Student: A glutamine on a target helix meets hydrogen bonds and hydrophobic packing alike from this 93-residue minibinder. The target is a YCII-related domain-containing protein from a Thermoleophilia bacterium.

Target sequence: MPTYIREIAMEPGDEQRLAVRPEHREYVADLFAQGRIRMSGPLQGDAGAVLVYEAPSEAEARELVARDPYTREGVVREVSLREWVVVVPPADPAT

Starting binder: SEEEGLSPEERKRREAYREKRREIVRGAIQDNRELKKEIKDMSEEEREERVQEKIEKYKGKFEELRKEFGPDYKDTLKIVVRMFLSLLKNPNQ

Co-folded model of the target and the binder:
């Protein structure tokens, strides 16, 4: 399954974005439960975020982005969306 | 997780709640954007009145949502109120 890494820019303390953030977090949690997001989180200082999607194509990754409440309400700016070739998998905690 | 083991009916009810809450938040953002444009030409007293009017509107909308879905569904009223109150602190440069 291809991996897509997305970076967004955010204004720290933007009250409109903060009003949308609970819905964004619910959406991201739903995608994680479906195996569609591998990991996600804000950058230090709340000045941006990174989201890592699992999707069969860029077009399908774009559909996931379009459904994000942050995108729908226009409270973030996309810095990039790129296919990401993951070379180092997570360490197995049992080894 | 708490979503594992939800019946199909419970999942449908939760999604209906989230959809209605999203519509309320969307309206609040639209109102906030419009009021932000108007606030520059208002006295401080007019700004406070207009902001309080919006706060009462959204208190009403979240009350209706709570009546329909019950207290177990978290709402975002406090965050919406904070968003409107922020218009009184710094009308911008």
């Amino acid at each position: 399954m291809p991996t897509y890494i997305r970076e967004i820019a955010m204004e720290p303390g933007d009250e409109q974005r903060l009003a949308v953030r609970p819905e964004h977090r619910e959406y991201v949690a739903d995608l994680f439960a479906q195996g569609r997001i591998r990991m996600s989180g804000p950058l230090q200082g709340d000045a941006g975020a990174v989201l890592v999607y699992e999707a069969p194509s860029e077009a399908e990754a774009r559909e996931l982005v379009a459904r994000d409440p942050y995108t729908r309400e226009g409270v973030v700016r996309e810095v990039s969306l790129r296919e990401w070739v993951v070379v180092v998998p997570p360490a197995d905690p049992a080894t | 997780s708490e979503e594992e083991g939800l019946s199909p009916e419970e999942r449908k009810r939760r999604e209906a709640y989230r959809e209605k809450r999203r519509e309320i938040v969307r309206g609040a953002i639209q109102d906030n954007r419009e009021l932000k444009k108007e606030i520059k030409d208002m006295s401080e007293e007019e700004r406070e009145e207009r902001v309080q009017e919006k706060i009462e509107k959204y208190k009403g909308k979240f009350e209706e949502l709570r009546k329909e879905f019950g207290p177990d569904y978290k709402d975002t009223l406090k965050i919406v109120v904070r968003m409107f109150l922020s218009l009184l602190k710094n009308p911008n440069q």

What surrounds that glutamine?

Tutor: It is Gln16, on a target surface that mixes nonpolar Ala19, Val20 and Pro22 with acidic Glu15, Glu23, Glu26, Asp30 and Glu73. The binder faces it mainly with helices 1 and 3. All structures here are predictions, and every verdict on binding is computed from their interfaces rather than measured.

Student: Binder Arg33, in helix 1, rests on target Gln16 and hydrogen-bonds to it and to the Glu73 backbone. What does R33N do?

Tutor: It ranks worse than the start, which remains our baseline. Asparagine keeps a bond to Gln16 but loses the packing and the link to Glu73, probably because it is too short.

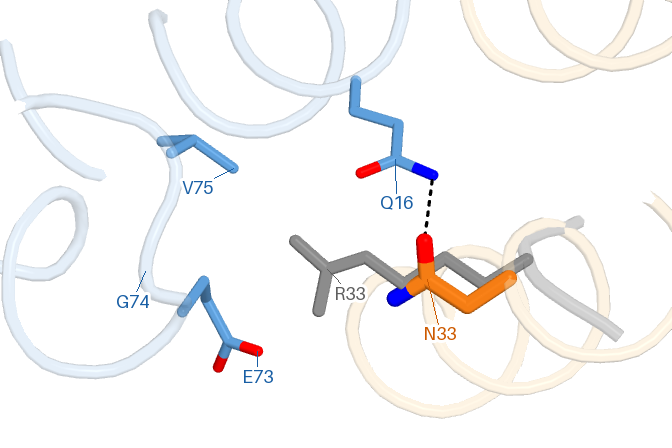
R33N, with the old side chain gray, the new one orange, and target Gln16, Glu73, Gly74 and Val75 blue. Only one of the repeated predictions is pictured each time, with dashes for its possible hydrogen bonds; a bond that most other predictions lack is treated as absent in the text.

Student: In helix 3, binder Arg82 lies against target Glu15. How does R82H fare?

Tutor: It scores about level with the baseline. Histidine has no lasting target contact, which suggests that this packing contributes little.

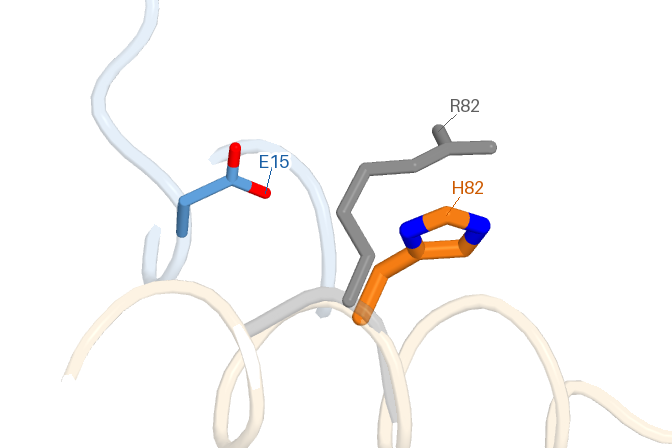
R82H beside target Glu15.

Student: What about E2P, where the binder's loop residue Glu2 has no regular partner on the target?

Tutor: The predicted effect is positive, and this variant becomes the baseline. Pro2 has no partner either, so the contacts don't explain the gain.

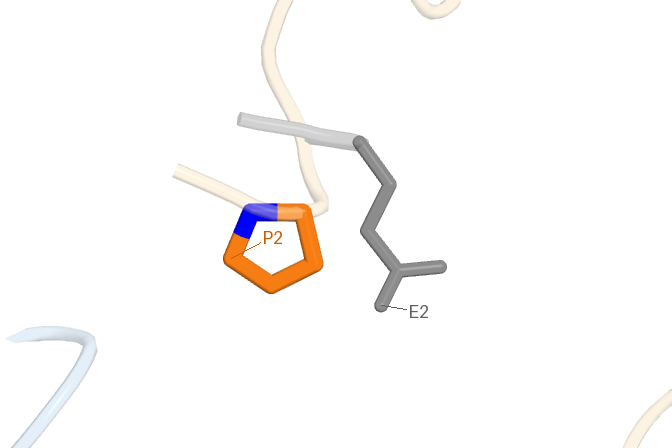
E2P, with no target residue near enough to draw.

Student: Binder Arg26, in helix 1, packs and forms a salt bridge with target Glu73, close to target Arg72. And R26H?

Tutor: It ranks better and is carried forward. His26 still leans on Glu73, now with a hydrogen bond. A mostly neutral ring plausibly holds that partner while easing repulsion from Arg72.

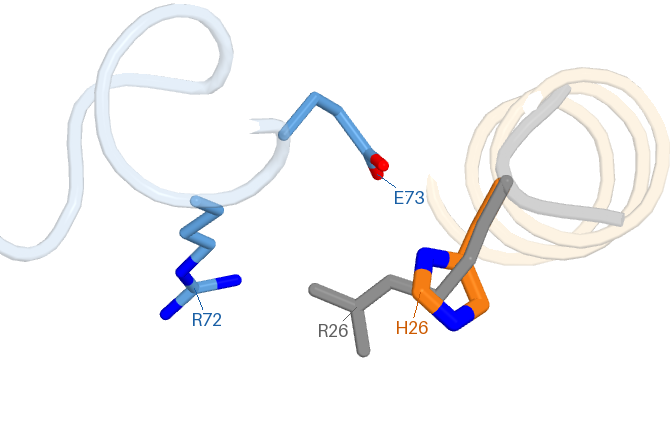
R26H with target Arg72 and Glu73.

Student: Binder Met83, in helix 3, sits against target Glu15 and Gln16. What happens with M83Y?

Tutor: The variant scores far below the baseline. It cannot be placed reliably on the target, so its contacts are unknown. Perhaps the rigid ring won't fit where flexible methionine does.

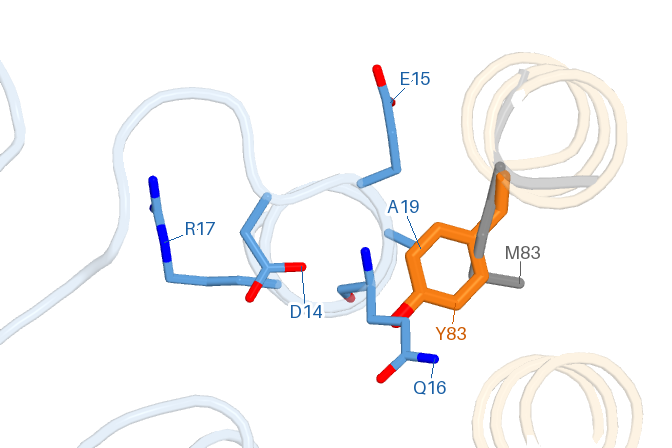
M83Y laid onto the earlier pose, near target Glu15, Gln16 and Ala19.

Student: Thr76, in a binder loop, touches target Pro22. How does T76Q compare?

Tutor: The ranking hardly moves, so threonine stays. Glutamine keeps the Pro22 contact and hydrogen-bonds to target Glu23, which may merely replace bonds to water.

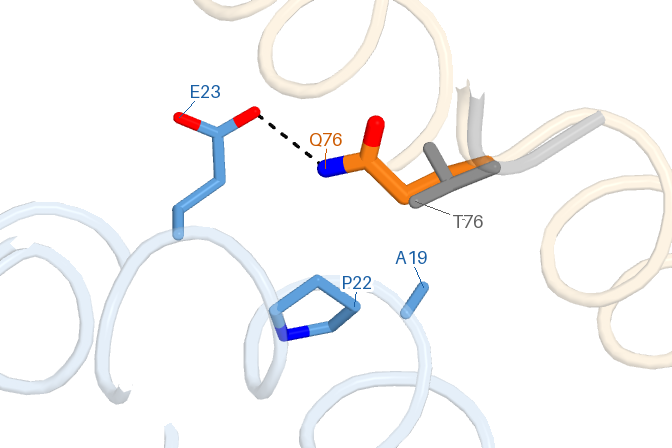
T76Q with target Ala19, Pro22 and Glu23.

Student: Binder Arg22, in helix 1, lies on target Glu23, near the like charge of Arg72. What of R22F?

Tutor: The predicted effect is neutral. The ring meets target Glu23, Pro69, Arg72 and Glu73, and binder Val25 settles against target Val20. Losing a positive charge near those acids may offset the added packing.

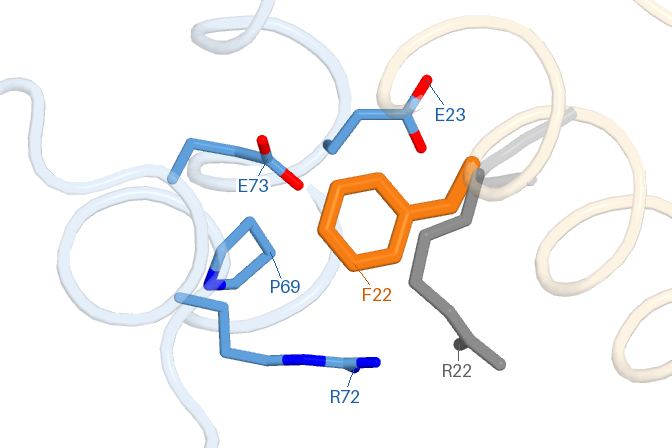
R22F among target Glu23, Pro69, Arg72 and Glu73.

Student: The binder's terminal Ser1 just grazes target Ala33. Does S1T matter?

Tutor: It ranks about the same. Threonine makes fuller contact with Ala33, but a chain end is probably too mobile to profit.

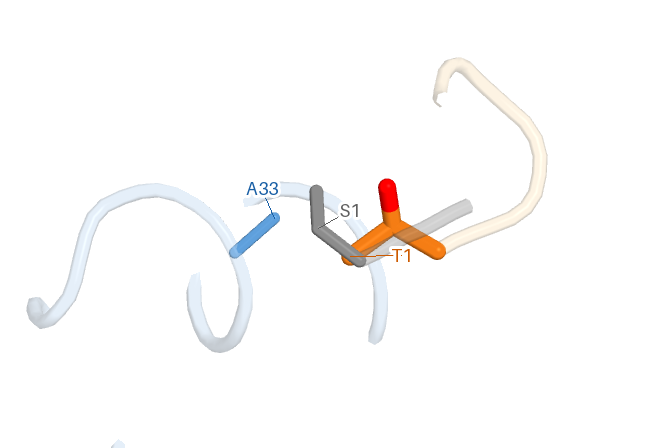
S1T beside target Ala33.

Student: What does M83Q do at the binder methionine lying against target Glu15 and Gln16?

Tutor: It is expected to reduce affinity greatly, and no dependable binding arrangement emerges. Glutamine is flexible and similar in size, so bulk alone cannot explain both swaps here. The position seems to need a side chain both pliable and nonpolar.

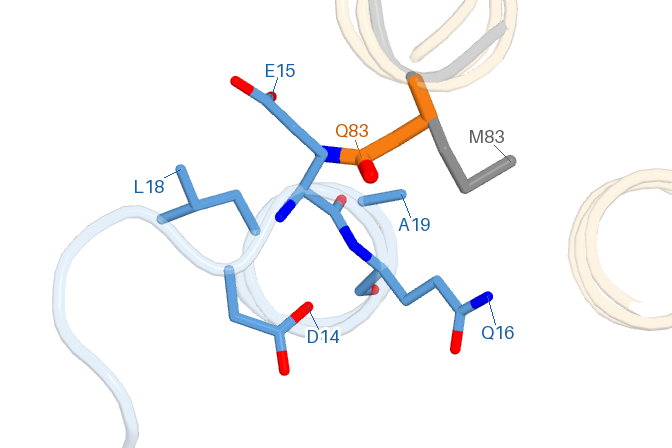
M83Q laid onto the earlier pose, near target Glu15, Gln16 and Ala19.

Student: In this baseline, binder Arg82 both touches target Glu15 and forms a salt bridge with it. What about R82E?

Tutor: Predicted affinity is essentially unchanged. Glu82 makes no persistent contact, while the binder's own Glu15 comes near the like charge of target Asp30. As with histidine, the arginine looks dispensable.

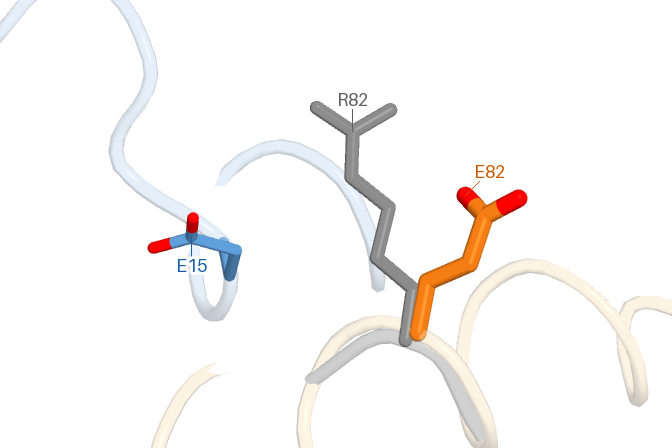
R82E beside target Glu15.

Student: Binder Pro2 has no settled target contact. How does P2R do?

Tutor: It scores alongside the baseline, so proline stays. Arg2 finds no partner, though binder Glu3 is no longer near target Asp30. Since proline and arginine do similarly, the earlier gain may reflect removing a negative charge from a binder facing an acidic site.

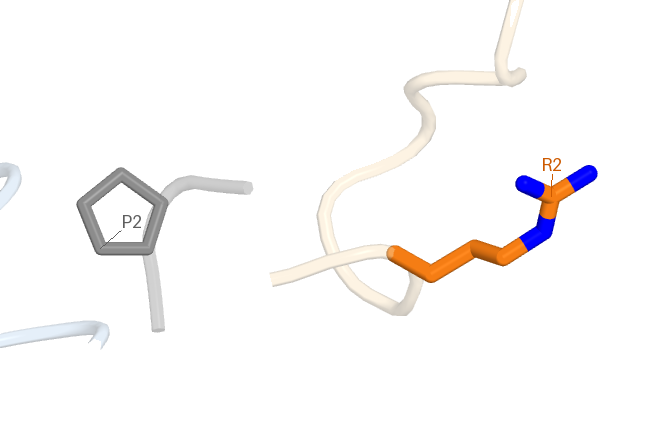
P2R, with the old binder laid onto the new pose and no target residue close enough to draw.

Student: Binder Ile79, in helix 3, now contacts target Leu18, Ala19 and Pro22. What follows from I79V?

Tutor: This variant scores above the baseline and replaces it. Val79 touches only Ala19, which binder Met83 now reaches too. The smaller side chain may let the helix seat more snugly.

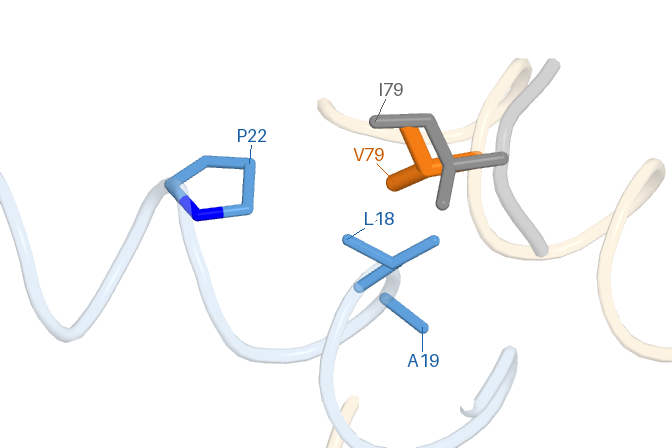
I79V with target Leu18, Ala19 and Pro22.

Student: Binder Asn32, in helix 1, hydrogen-bonds to target Gln16. And N32D?

Tutor: The predicted effect is strongly negative, with no trustworthy placement on the target. Aspartate has nearly the same shape, but its side chain cannot donate a hydrogen bond and brings negative charge toward an acidic surface. Either could be responsible.

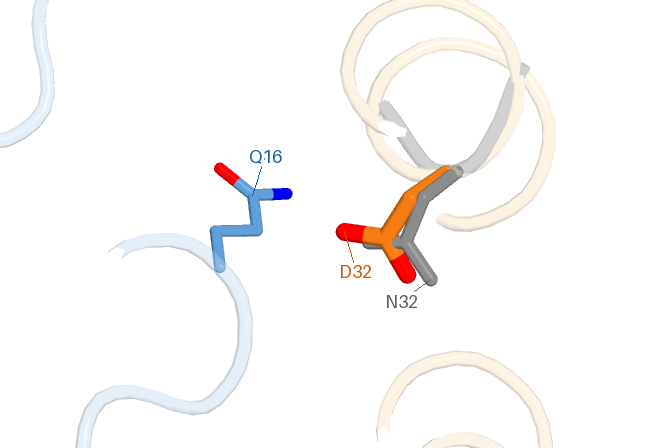
N32D laid onto the earlier pose, beside target Gln16.

Student: Lys74, in a binder loop, makes no sustained target contact. How does K74E fare?

Tutor: It ranks worse. Glu74 has no partner either, but binder Thr76 loses its contact with target Pro22. The charge reversal may shift the loop or weaken long-range attraction.

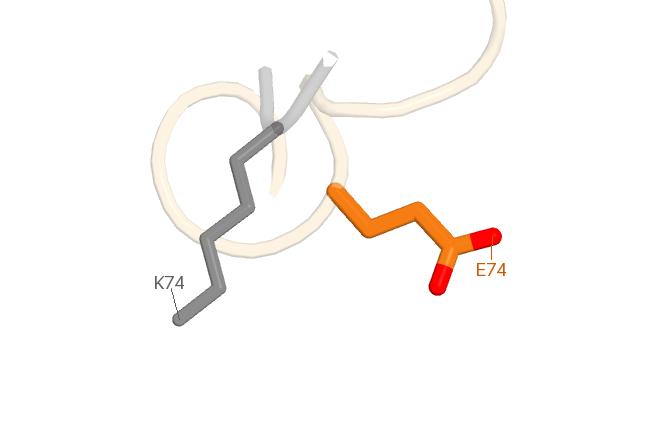
K74E, with the old binder laid onto the new pose and no target residue within drawing range.

Student: Binder Val25, in helix 1, brushes target Ala19, Val20 and Glu23. What does V25I bring?

Tutor: No real change in rank. Isoleucine rests against Glu23, a charged neighbour that probably offers little reward for extra hydrocarbon.

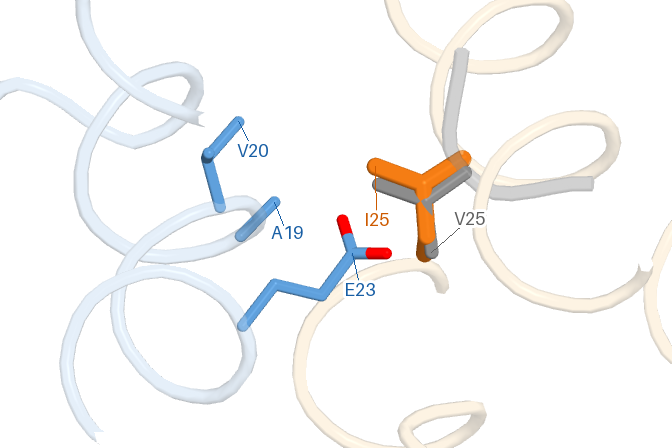
V25I with target Ala19, Val20 and Glu23.

Student: Binder Thr76 still touches target Pro22. What does T76Q do with Val79 in the binder?

Tutor: The predicted effect is again neutral. Glutamine lies against target Pro22 and Glu23 and bonds to the Ala19 backbone. Its change of partner suggests that neither hydrogen bond is worth much.

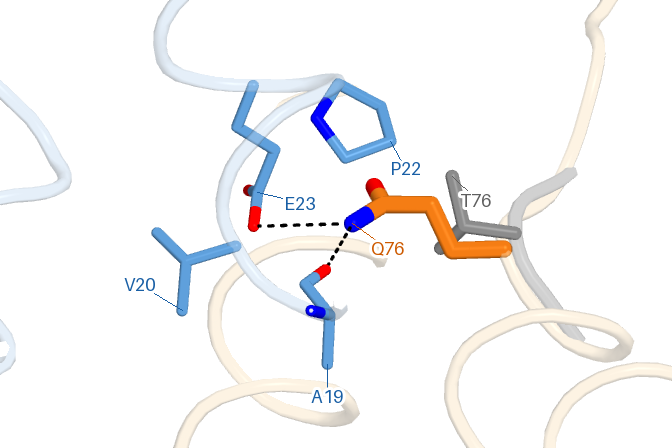
T76Q with target Ala19, Val20, Pro22 and Glu23.

Student: The binder's loop residue Glu3 sits near target Asp30, also negative. How about E3D?

Tutor: It ranks level with the baseline. The shorter aspartate has no consistent target contact, so any repulsion it relieves is probably minor.

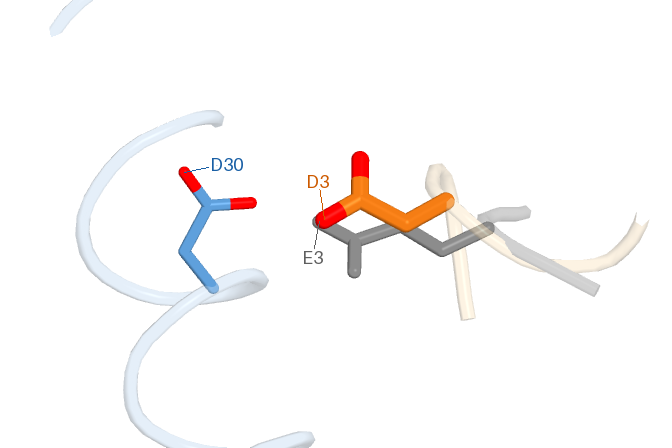
E3D with target Asp30.

Student: Binder Lys12, in helix 1, has no stable partner on the target. What does K12A do?

Tutor: Expected affinity stays about the same. Alanine has no partner either, consistent with a position outside the interface.

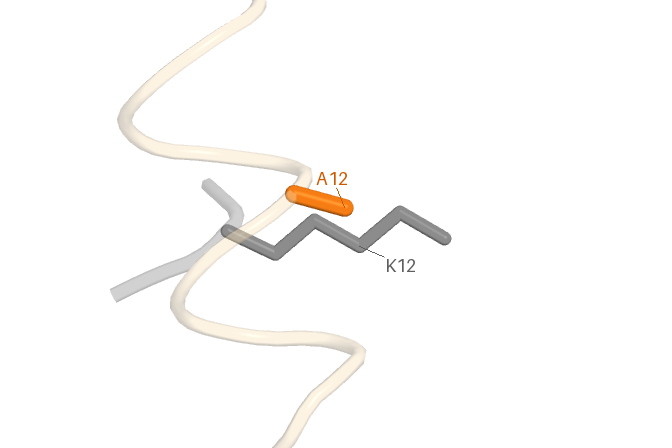
K12A, with no target residue near enough to show.

Student: Which design ranks best overall?

Tutor: The one carrying E2P, R26H and I79V. It ranks far better than the start, and its interface is predicted with confidence.

Final binder: SPEEGLSPEERKRREAYREKRREIVHGAIQDNRELKKEIKDMSEEEREERVQEKIEKYKGKFEELRKEFGPDYKDTLKVVVRMFLSLLKNPNQ

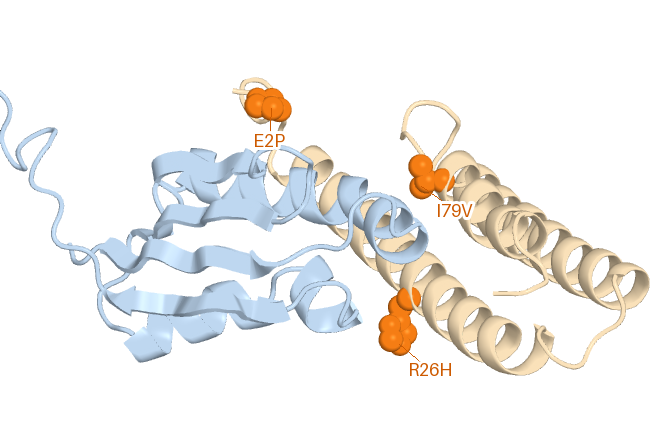
The final complex, with the target pale blue, the binder pale orange and the side chains changed by E2P, R26H and I79V as orange spheres.

Student: So what does this target want from a binder?

Tutor: The predictions favor surrounding target Gln16 with a neutral amide at binder position 32, a long hydrogen-bond donor at 33 that also reaches the target's Glu73 backbone, and flexible, nonpolar methionine at 83. They prefer histidine to arginine at binder position 26, by target Arg72 and Glu73, and compact valine to isoleucine at 79, over target Ala19. Binder Arg18 and Arg21 form salt bridges with the target's Glu23, Glu26 and Asp30 patch, and binder Ile29 covers target Gln16 and Val20, though no variant tests these.

The predictions disfavor tyrosine or glutamine at binder position 83, shortening 33 to asparagine, and acids at 32 or 74, although an acid is tolerated at 82. Extra contacts at binder positions 1, 22, 25 and 76 bring no predicted gain, so the fit around the target's Gln16, Ala19 and Glu73 appears to matter more than enlarging the interface.